# Tuning an antibody against a bacterial HMA domain

The target was a bacterial HMA domain-containing protein: MSEIEFYVPAMHCAHCIHTIKMELHELNGVRAVEADLSSKKVRVQYEAPATPESIEKLLVEINYPPQKA

The starting binder was an antibody Fv: VH: EVQLVESGGGLVQPGGSLRLSCAASGFPFRGSRMNWVRQAPGKGLEWVGQIGSKYKDYTTHYAESVKGRFTISRDDSKNSLYLQMNSLKTEDTAVYYCARGLSGGPDSSYWGQGTTVTVSS VL: DIVMTQTPLSLSVTPGQPASISCKSSQSLVNPSSLTFLNWVLQKPGQSPQRLIYEISPRSSGVPDRFSGSGSGTDFTLKISRVEAEDVGVYYCMQDLSLPTFGQGTKLEIK

Co-folded model of the target and the binder:
């Protein structure tokens, strides 16, 4: 079980959190998603076949691109 | 402008086969988990099966009542979902709905108009 | 399989009066990310199903605010504050935490 954290500045409301959690759970290997509006952080617990790259790619595709904090 | 249009329903004898199609438009079909749901005359909704998106490696799941007889497939290049029904029984008589996202966010759930399958001697 | 149990199975309501539908799941619908996979679906006469409410309480787009959802754990409720003629149909709760399952449906009629 691995964990990664992303900075997602486009996440600014409760609807954003719901969308991010629902979409990331569609990716094979994602086990849990935590998101915090105040910090704009999304933390993903995952295992194979999910990778940091596939998680990032999905975030970009749903218009929540991660950025360097 | 999301549309889901089912076709291929009809009258068939017990033991026969039918193939249903669902043409999708107005949303990213390739990234969407898709479902078949049916409704027998005068009865409630019954989930039939689902096929995952590319993110789930197109994994399929089926209700026990249809497992081994029905096969779900999709063609992302044609934005199409299919249901192959074999060894049909009279209890398979229903309206069959194609559905995107049974749960999800505020604009994520869509159902087609349905196509009618009648299995009768 | 997660069993969804609705009560009542039939309601007859005078226009303008409230209605309430209960749904119980055989197990918790909460996933590891604290999402609850409980939805409400309406099928009006002669129409395809349409989702009213997702994740217990938020309304789908276009759903009037007289519809409200509540509950937690395994016990959930759909309320209509003032029933209108257009609300006639069959209401289903359903879960999509695992392989989807529907309640039996509650038929709402106007008397």

Binder residues carry H: or L: for the heavy or light chain, and target residues have no prefix. Numbering is sequential along each chain.

The site was mostly helical. His15, His18, Lys21, Met22 and His25 lay along one stretch with the acidic Glu23 and Glu26. A loop at Leu27 and Asn28 led into a strand bearing Ala32 and Val33, and another helical stretch supplied Leu58, Glu61 and Ile62.

All structures and binding effects were computed, not measured. Each step compared one edit with the incumbent, the best design up to that point.

## Step 1: H:Tyr55 to Asp

When H:Tyr55 to Asp was applied in CDR-H2, predicted binding weakened sharply, and the edit was dropped. The tyrosine had rested against Leu27 and Leu58, hydrogen-bonded to Glu61 and made a backbone-to-backbone hydrogen bond with Asn28. The variant had no reliable placement on the target. Aspartate probably gave up the hydrophobic contact while bringing a negative charge near Glu61.

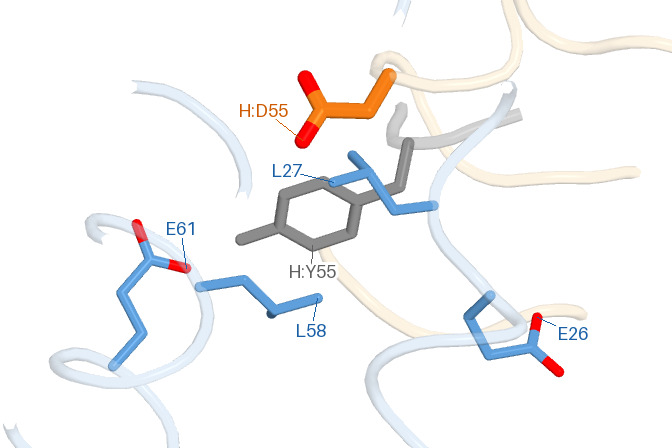
H:Tyr55 to Asp, laid onto the incumbent's pose, with the old side chain gray, the new one orange, and target Glu26, Leu27, Leu58 and Glu61 blue. Dashes in these pictures mark polar contacts in a single prediction; the text follows the consensus of the predictions, so the two can differ.

## Step 2: H:Lys56 to Glu

Upon changing H:Lys56 to Glu in CDR-H2, the complex was predicted to form far less readily, so lysine stayed. It had lain against Glu26 and hydrogen-bonded to the backbone of His25. No trustworthy bound structure emerged with glutamate, which cannot donate such a bond and may have been repelled by Glu26.

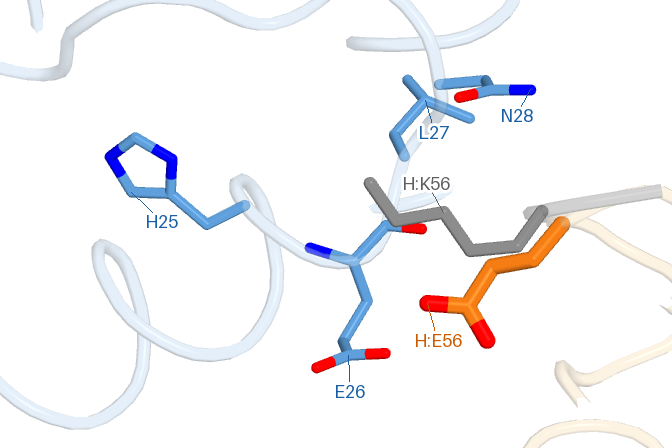
H:Lys56 to Glu, laid onto the incumbent's pose, with target His25, Glu26, Leu27 and Asn28.

## Step 3: L:Leu35 to Tyr

The L:Leu35 to Tyr variant was modelled to engage the target far less strongly than the incumbent did, and was set aside. This CDR-L1 leucine had nestled against Lys21 and Met22. With tyrosine the binding geometry was uncertain. A longer, rigid ring with a polar tip plausibly did not fit the same space.

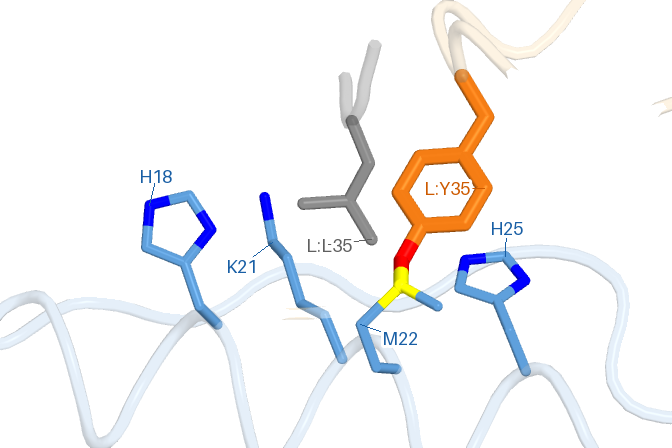
L:Leu35 to Tyr beside target His18, Lys21, Met22 and His25.

## Step 4: H:Lys56 to His

With H:Lys56 to His applied, computed binding went down steeply, and the incumbent stood. The variant could not be placed with confidence. Histidine is not negatively charged, so repulsion alone could not explain both results here. More likely, the contacts with Glu26 and the His25 backbone depended on lysine's reach and positive tip.

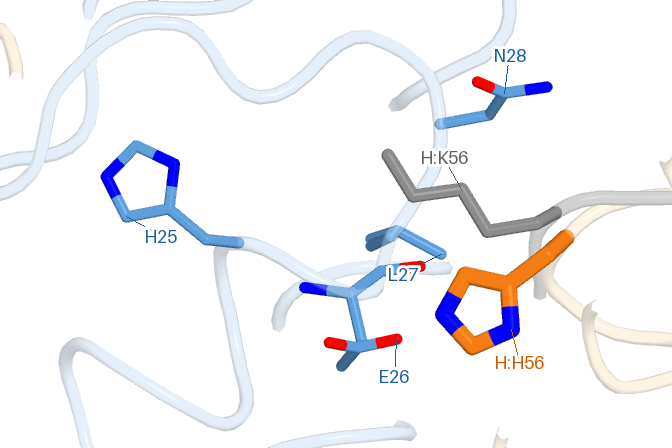
H:Lys56 to His, laid onto the incumbent's pose, with target His25, Glu26, Leu27 and Asn28.

## Step 5: L:Glu55 to Tyr

Engineered into the incumbent, L:Glu55 to Tyr greatly loosened predicted binding and was rejected. This CDR-L2 glutamate had both touched His18 and hydrogen-bonded to it. The variant gave no dependable complex. A carboxylate is a good partner for a histidine ring, and the bulkier tyrosine probably could not reproduce that pairing.

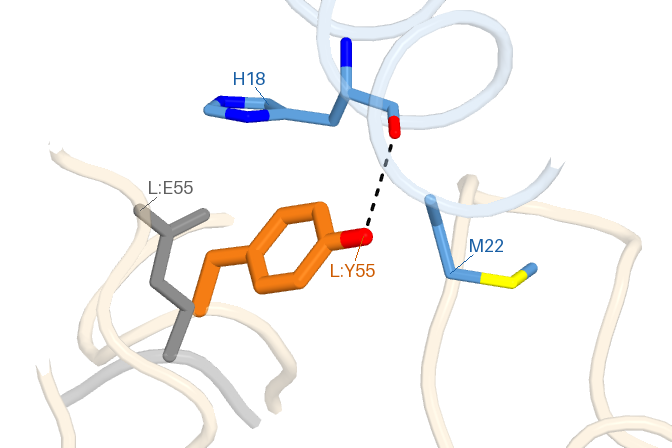
L:Glu55 to Tyr near target His18 and Met22.

## Step 6: L:Ser33 to Thr

For L:Ser33 to Thr, the computed verdict was strongly destabilizing for binding, so serine remained. From CDR-L1, it had hydrogen-bonded to His25 and the Val33 backbone, lain against both residues, and used its own backbone to bond with Lys21. Threonine retains the hydroxyl, yet its bound arrangement was unresolved, suggesting that even one added methyl group crowded this network.

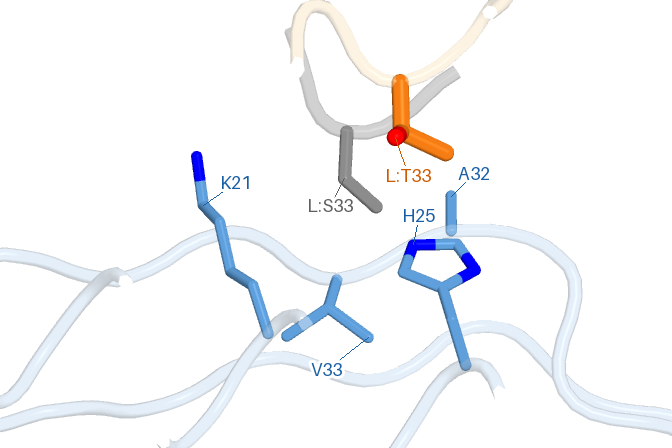
L:Ser33 to Thr among target Lys21, His25, Ala32 and Val33.

## Step 7: H:Gly31 to Arg

When H:Gly31 to Arg was applied in CDR-H1, predicted binding strengthened, and the variant became the incumbent. Glycine had made no lasting contact. Arginine formed a salt bridge with Glu23 and leaned on Glu61, while elsewhere L:Ser33 gained contact with Lys21. The benefit probably came from extending a long side chain to unused target surface.

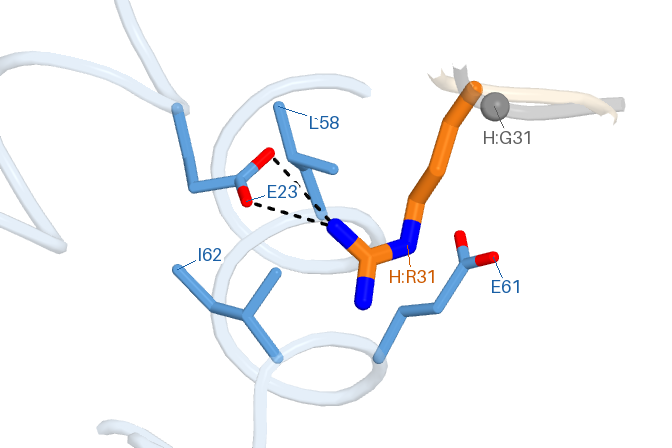
H:Gly31 to Arg with target Glu23, Leu58, Glu61 and Ile62.

## Step 8: L:Phe37 to Leu

Upon changing L:Phe37 to Leu in CDR-L1, the complex was predicted to form more readily, and the edit was carried forward with H:Arg31. Both side chains sat against Met22, so the contacts did not explain the gain. The smaller, more adaptable leucine may simply have fitted the methionine better.

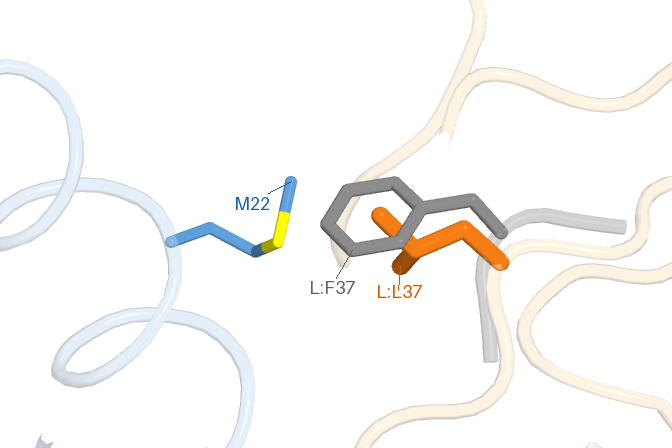
L:Phe37 to Leu next to target Met22.

## Step 9: H:Arg33 to Ala

The H:Arg33 to Ala variant was expected to engage the target less strongly than the incumbent did, and was not kept. This CDR-H1 arginine had formed a salt bridge with Glu26, which alanine only grazed. H:Arg31 picked up a salt bridge with Glu61, but that apparently did not make up for the lost charge pair.

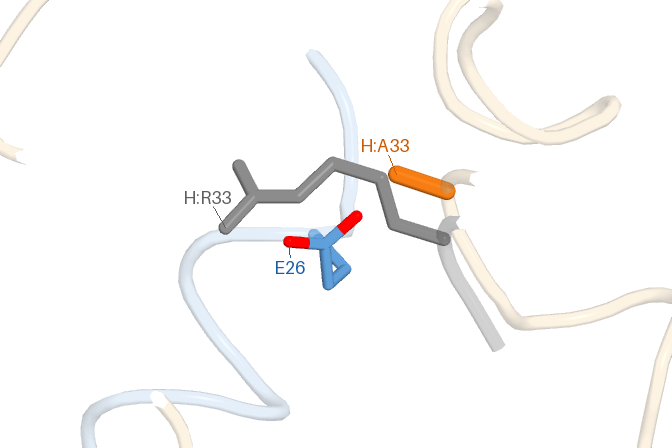
H:Arg33 to Ala facing target Glu26.

## Step 10: L:Ser33 to Leu

With L:Ser33 to Leu applied, modelled binding fell a long way, and the incumbent was unchanged. No convincing complex was obtained. Leucine lacks a hydroxyl for hydrogen bonding and adds considerable bulk. As with threonine, the likely problem was too little room among Lys21, His25 and Val33.

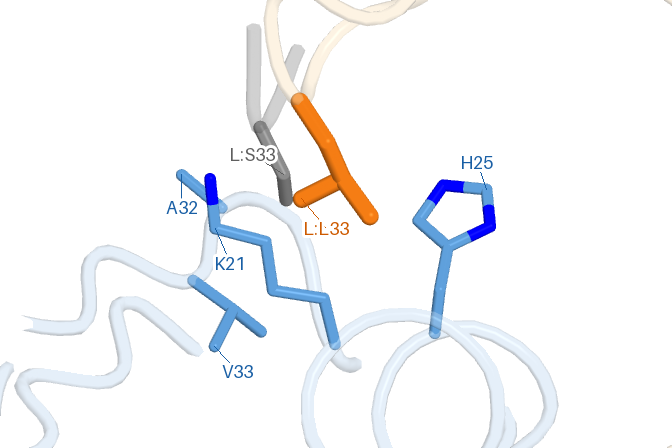
L:Ser33 to Leu among target Lys21, His25, Ala32 and Val33.

## Step 11: H:Arg31 to Met

Introduced into the incumbent, H:Arg31 to Met roughly preserved predicted binding, and arginine was retained. Methionine gave up the Glu23 salt bridge and lay against Glu61. Meanwhile H:Arg30 gained a salt bridge with Glu61, and H:Arg33 added contact with Glu26. The Glu23 bridge thus seemed replaceable, perhaps because a flexible side chain still reached the target and its neighbours compensated.

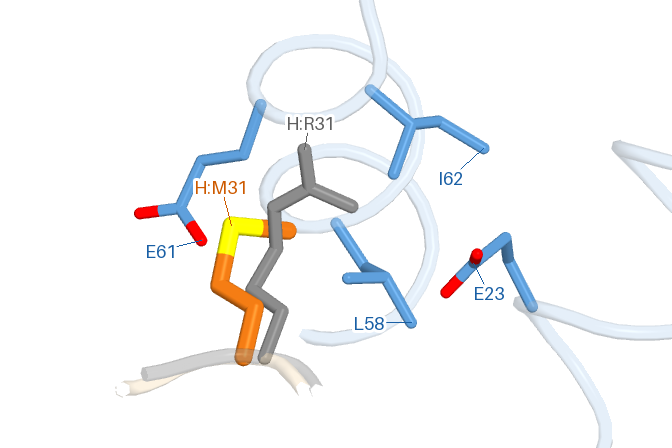
H:Arg31 to Met with target Glu23, Leu58, Glu61 and Ile62.

## Step 12: H:Arg30 to Tyr

For H:Arg30 to Tyr, the predicted verdict was stabilizing for binding, and the edit joined H:Arg31 and L:Leu37 in the incumbent. The arginine at this CDR-H1 position had held no consistent contact, whereas tyrosine lay against Glu61 and hydrogen-bonded to it. A rigid ring presenting a hydroxyl to the carboxylate apparently outweighed the accompanying loss of contact between H:Tyr55 and Leu58.

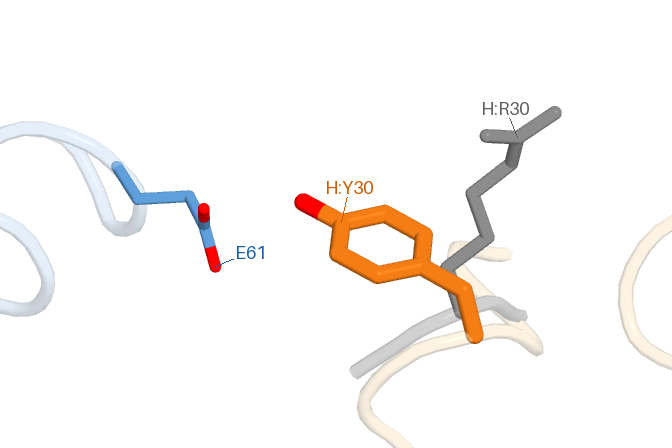
H:Arg30 to Tyr beside target Glu61.

## Step 13: H:Tyr55 to Thr

When H:Tyr55 to Thr was applied, computed binding weakened, so tyrosine stayed. Threonine still touched Leu27 and found a hydrogen bond to the Glu26 backbone, but lost the bonds to Asn28 and Glu61. H:Lys56 and H:Asp57 also lost their contacts with Asn28. Together with the aspartate result, this suggested that the tyrosine helped seat the surrounding loop.

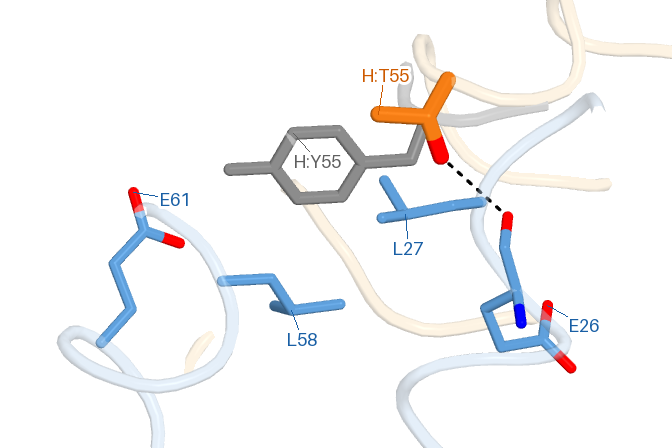
H:Tyr55 to Thr with target Glu26, Leu27, Leu58 and Glu61.

## Step 14: H:Arg31 to Phe

Upon changing H:Arg31 to Phe, the complex was expected to form less readily, and the edit was discarded. In this incumbent, arginine made salt bridges with both Glu23 and Glu61. Phenylalanine kept neither, though it pressed against Glu61 and Ile62. Methionine may have fared better because it was flexible, or because H:Arg30 had then been available to pair with Glu61.

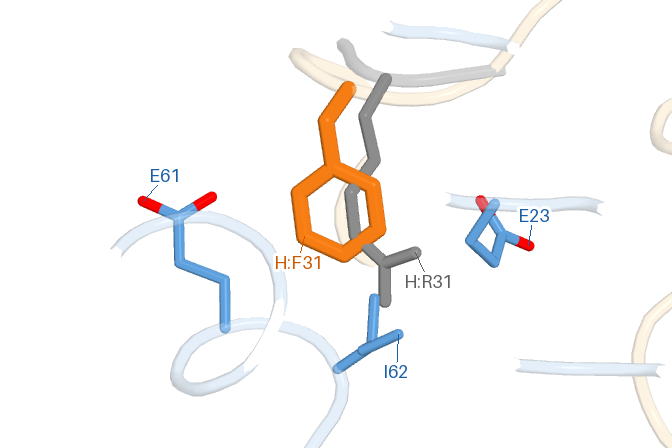
H:Arg31 to Phe near target Glu23, Glu61 and Ile62.

## Step 15: L:Asn31 to Phe

The L:Asn31 to Phe variant was predicted to engage the target less strongly than the incumbent, which remained in place. This CDR-L1 asparagine had only brushed His25, while phenylalanine settled against it. Elsewhere, H:Arg31 gained contact with Ile62, H:Tyr55 gained a backbone hydrogen bond to Asn28, and H:Lys56 lost contact with Asn28. These shifts did not clearly explain the decline, a reminder that added contact need not improve a design.

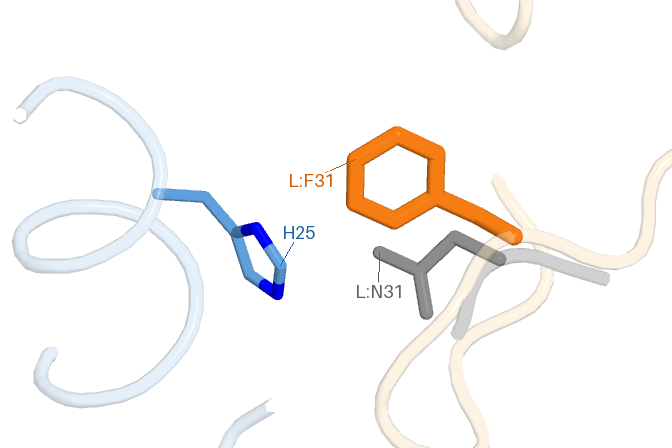
L:Asn31 to Phe next to target His25.

## Step 16: L:Ser33 to Glu

With L:Ser33 to Glu applied, predicted binding dropped sharply, and serine was kept. Although glutamate could in principle pair with Lys21, the variant found no credible position on the target. Polar, hydrophobic and acidic replacements had all fared badly, pointing to their shared larger size as the probable cause.

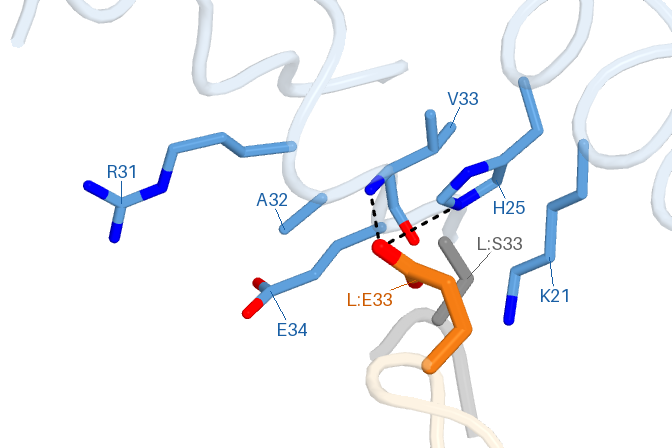
L:Ser33 to Glu with target Lys21, His25, Arg31, Ala32, Val33 and Glu34.

## The resulting design

The best design combined H:Gly31 to Arg, L:Phe37 to Leu and H:Arg30 to Tyr. Its predicted binding was far better than that of the start, and its interface was modelled with confidence.

Its sequence was: VH: EVQLVESGGGLVQPGGSLRLSCAASGFPFYRSRMNWVRQAPGKGLEWVGQIGSKYKDYTTHYAESVKGRFTISRDDSKNSLYLQMNSLKTEDTAVYYCARGLSGGPDSSYWGQGTTVTVSS VL: DIVMTQTPLSLSVTPGQPASISCKSSQSLVNPSSLTLLNWVLQKPGQSPQRLIYEISPRSSGVPDRFSGSGSGTDFTLKISRVEAEDVGVYYCMQDLSLPTFGQGTKLEIK

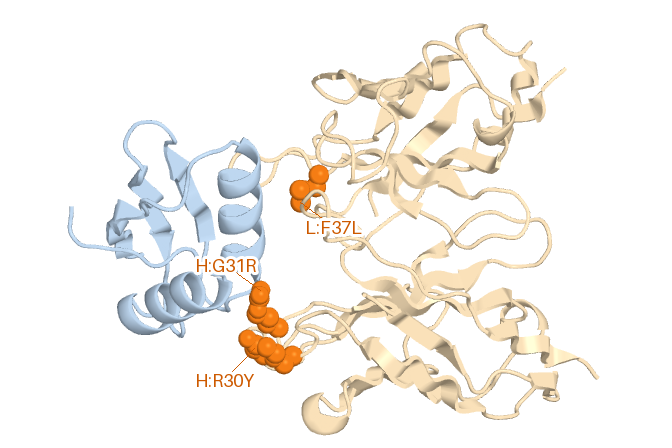
The whole final complex, with the target pale blue, the binder pale orange and side chains that differ from the start as orange spheres.

## What this target wants from a binder

On the heavy chain, the predictions favored positive charges and hydrogen-bond donors facing the target's glutamates. H:Arg33 paired with Glu26, H:Lys56 reached the His25 backbone, and H:Tyr30 and H:Tyr55 bonded to Glu61, with the latter also covering Leu27. Position H:31 suited a long, flexible side chain: arginine bridged Glu23 and Glu61, although methionine did about as well while H:Arg30 was present.

On the light chain, they favored a close fit: a small serine at L:33 among Lys21, His25 and Val33, leucines at L:35 and L:37 against Met22, and glutamate at L:55 for His18. H:Asp57, H:Pro106, L:Pro32 and L:Tyr54 also touched the target but were never varied.

The predictions argued against enlarging L:Ser33, shortening H:Tyr55, removing the long basic side chains at H:33 or H:56, and placing aromatic rings at H:31, L:31, L:35, L:37 or L:55.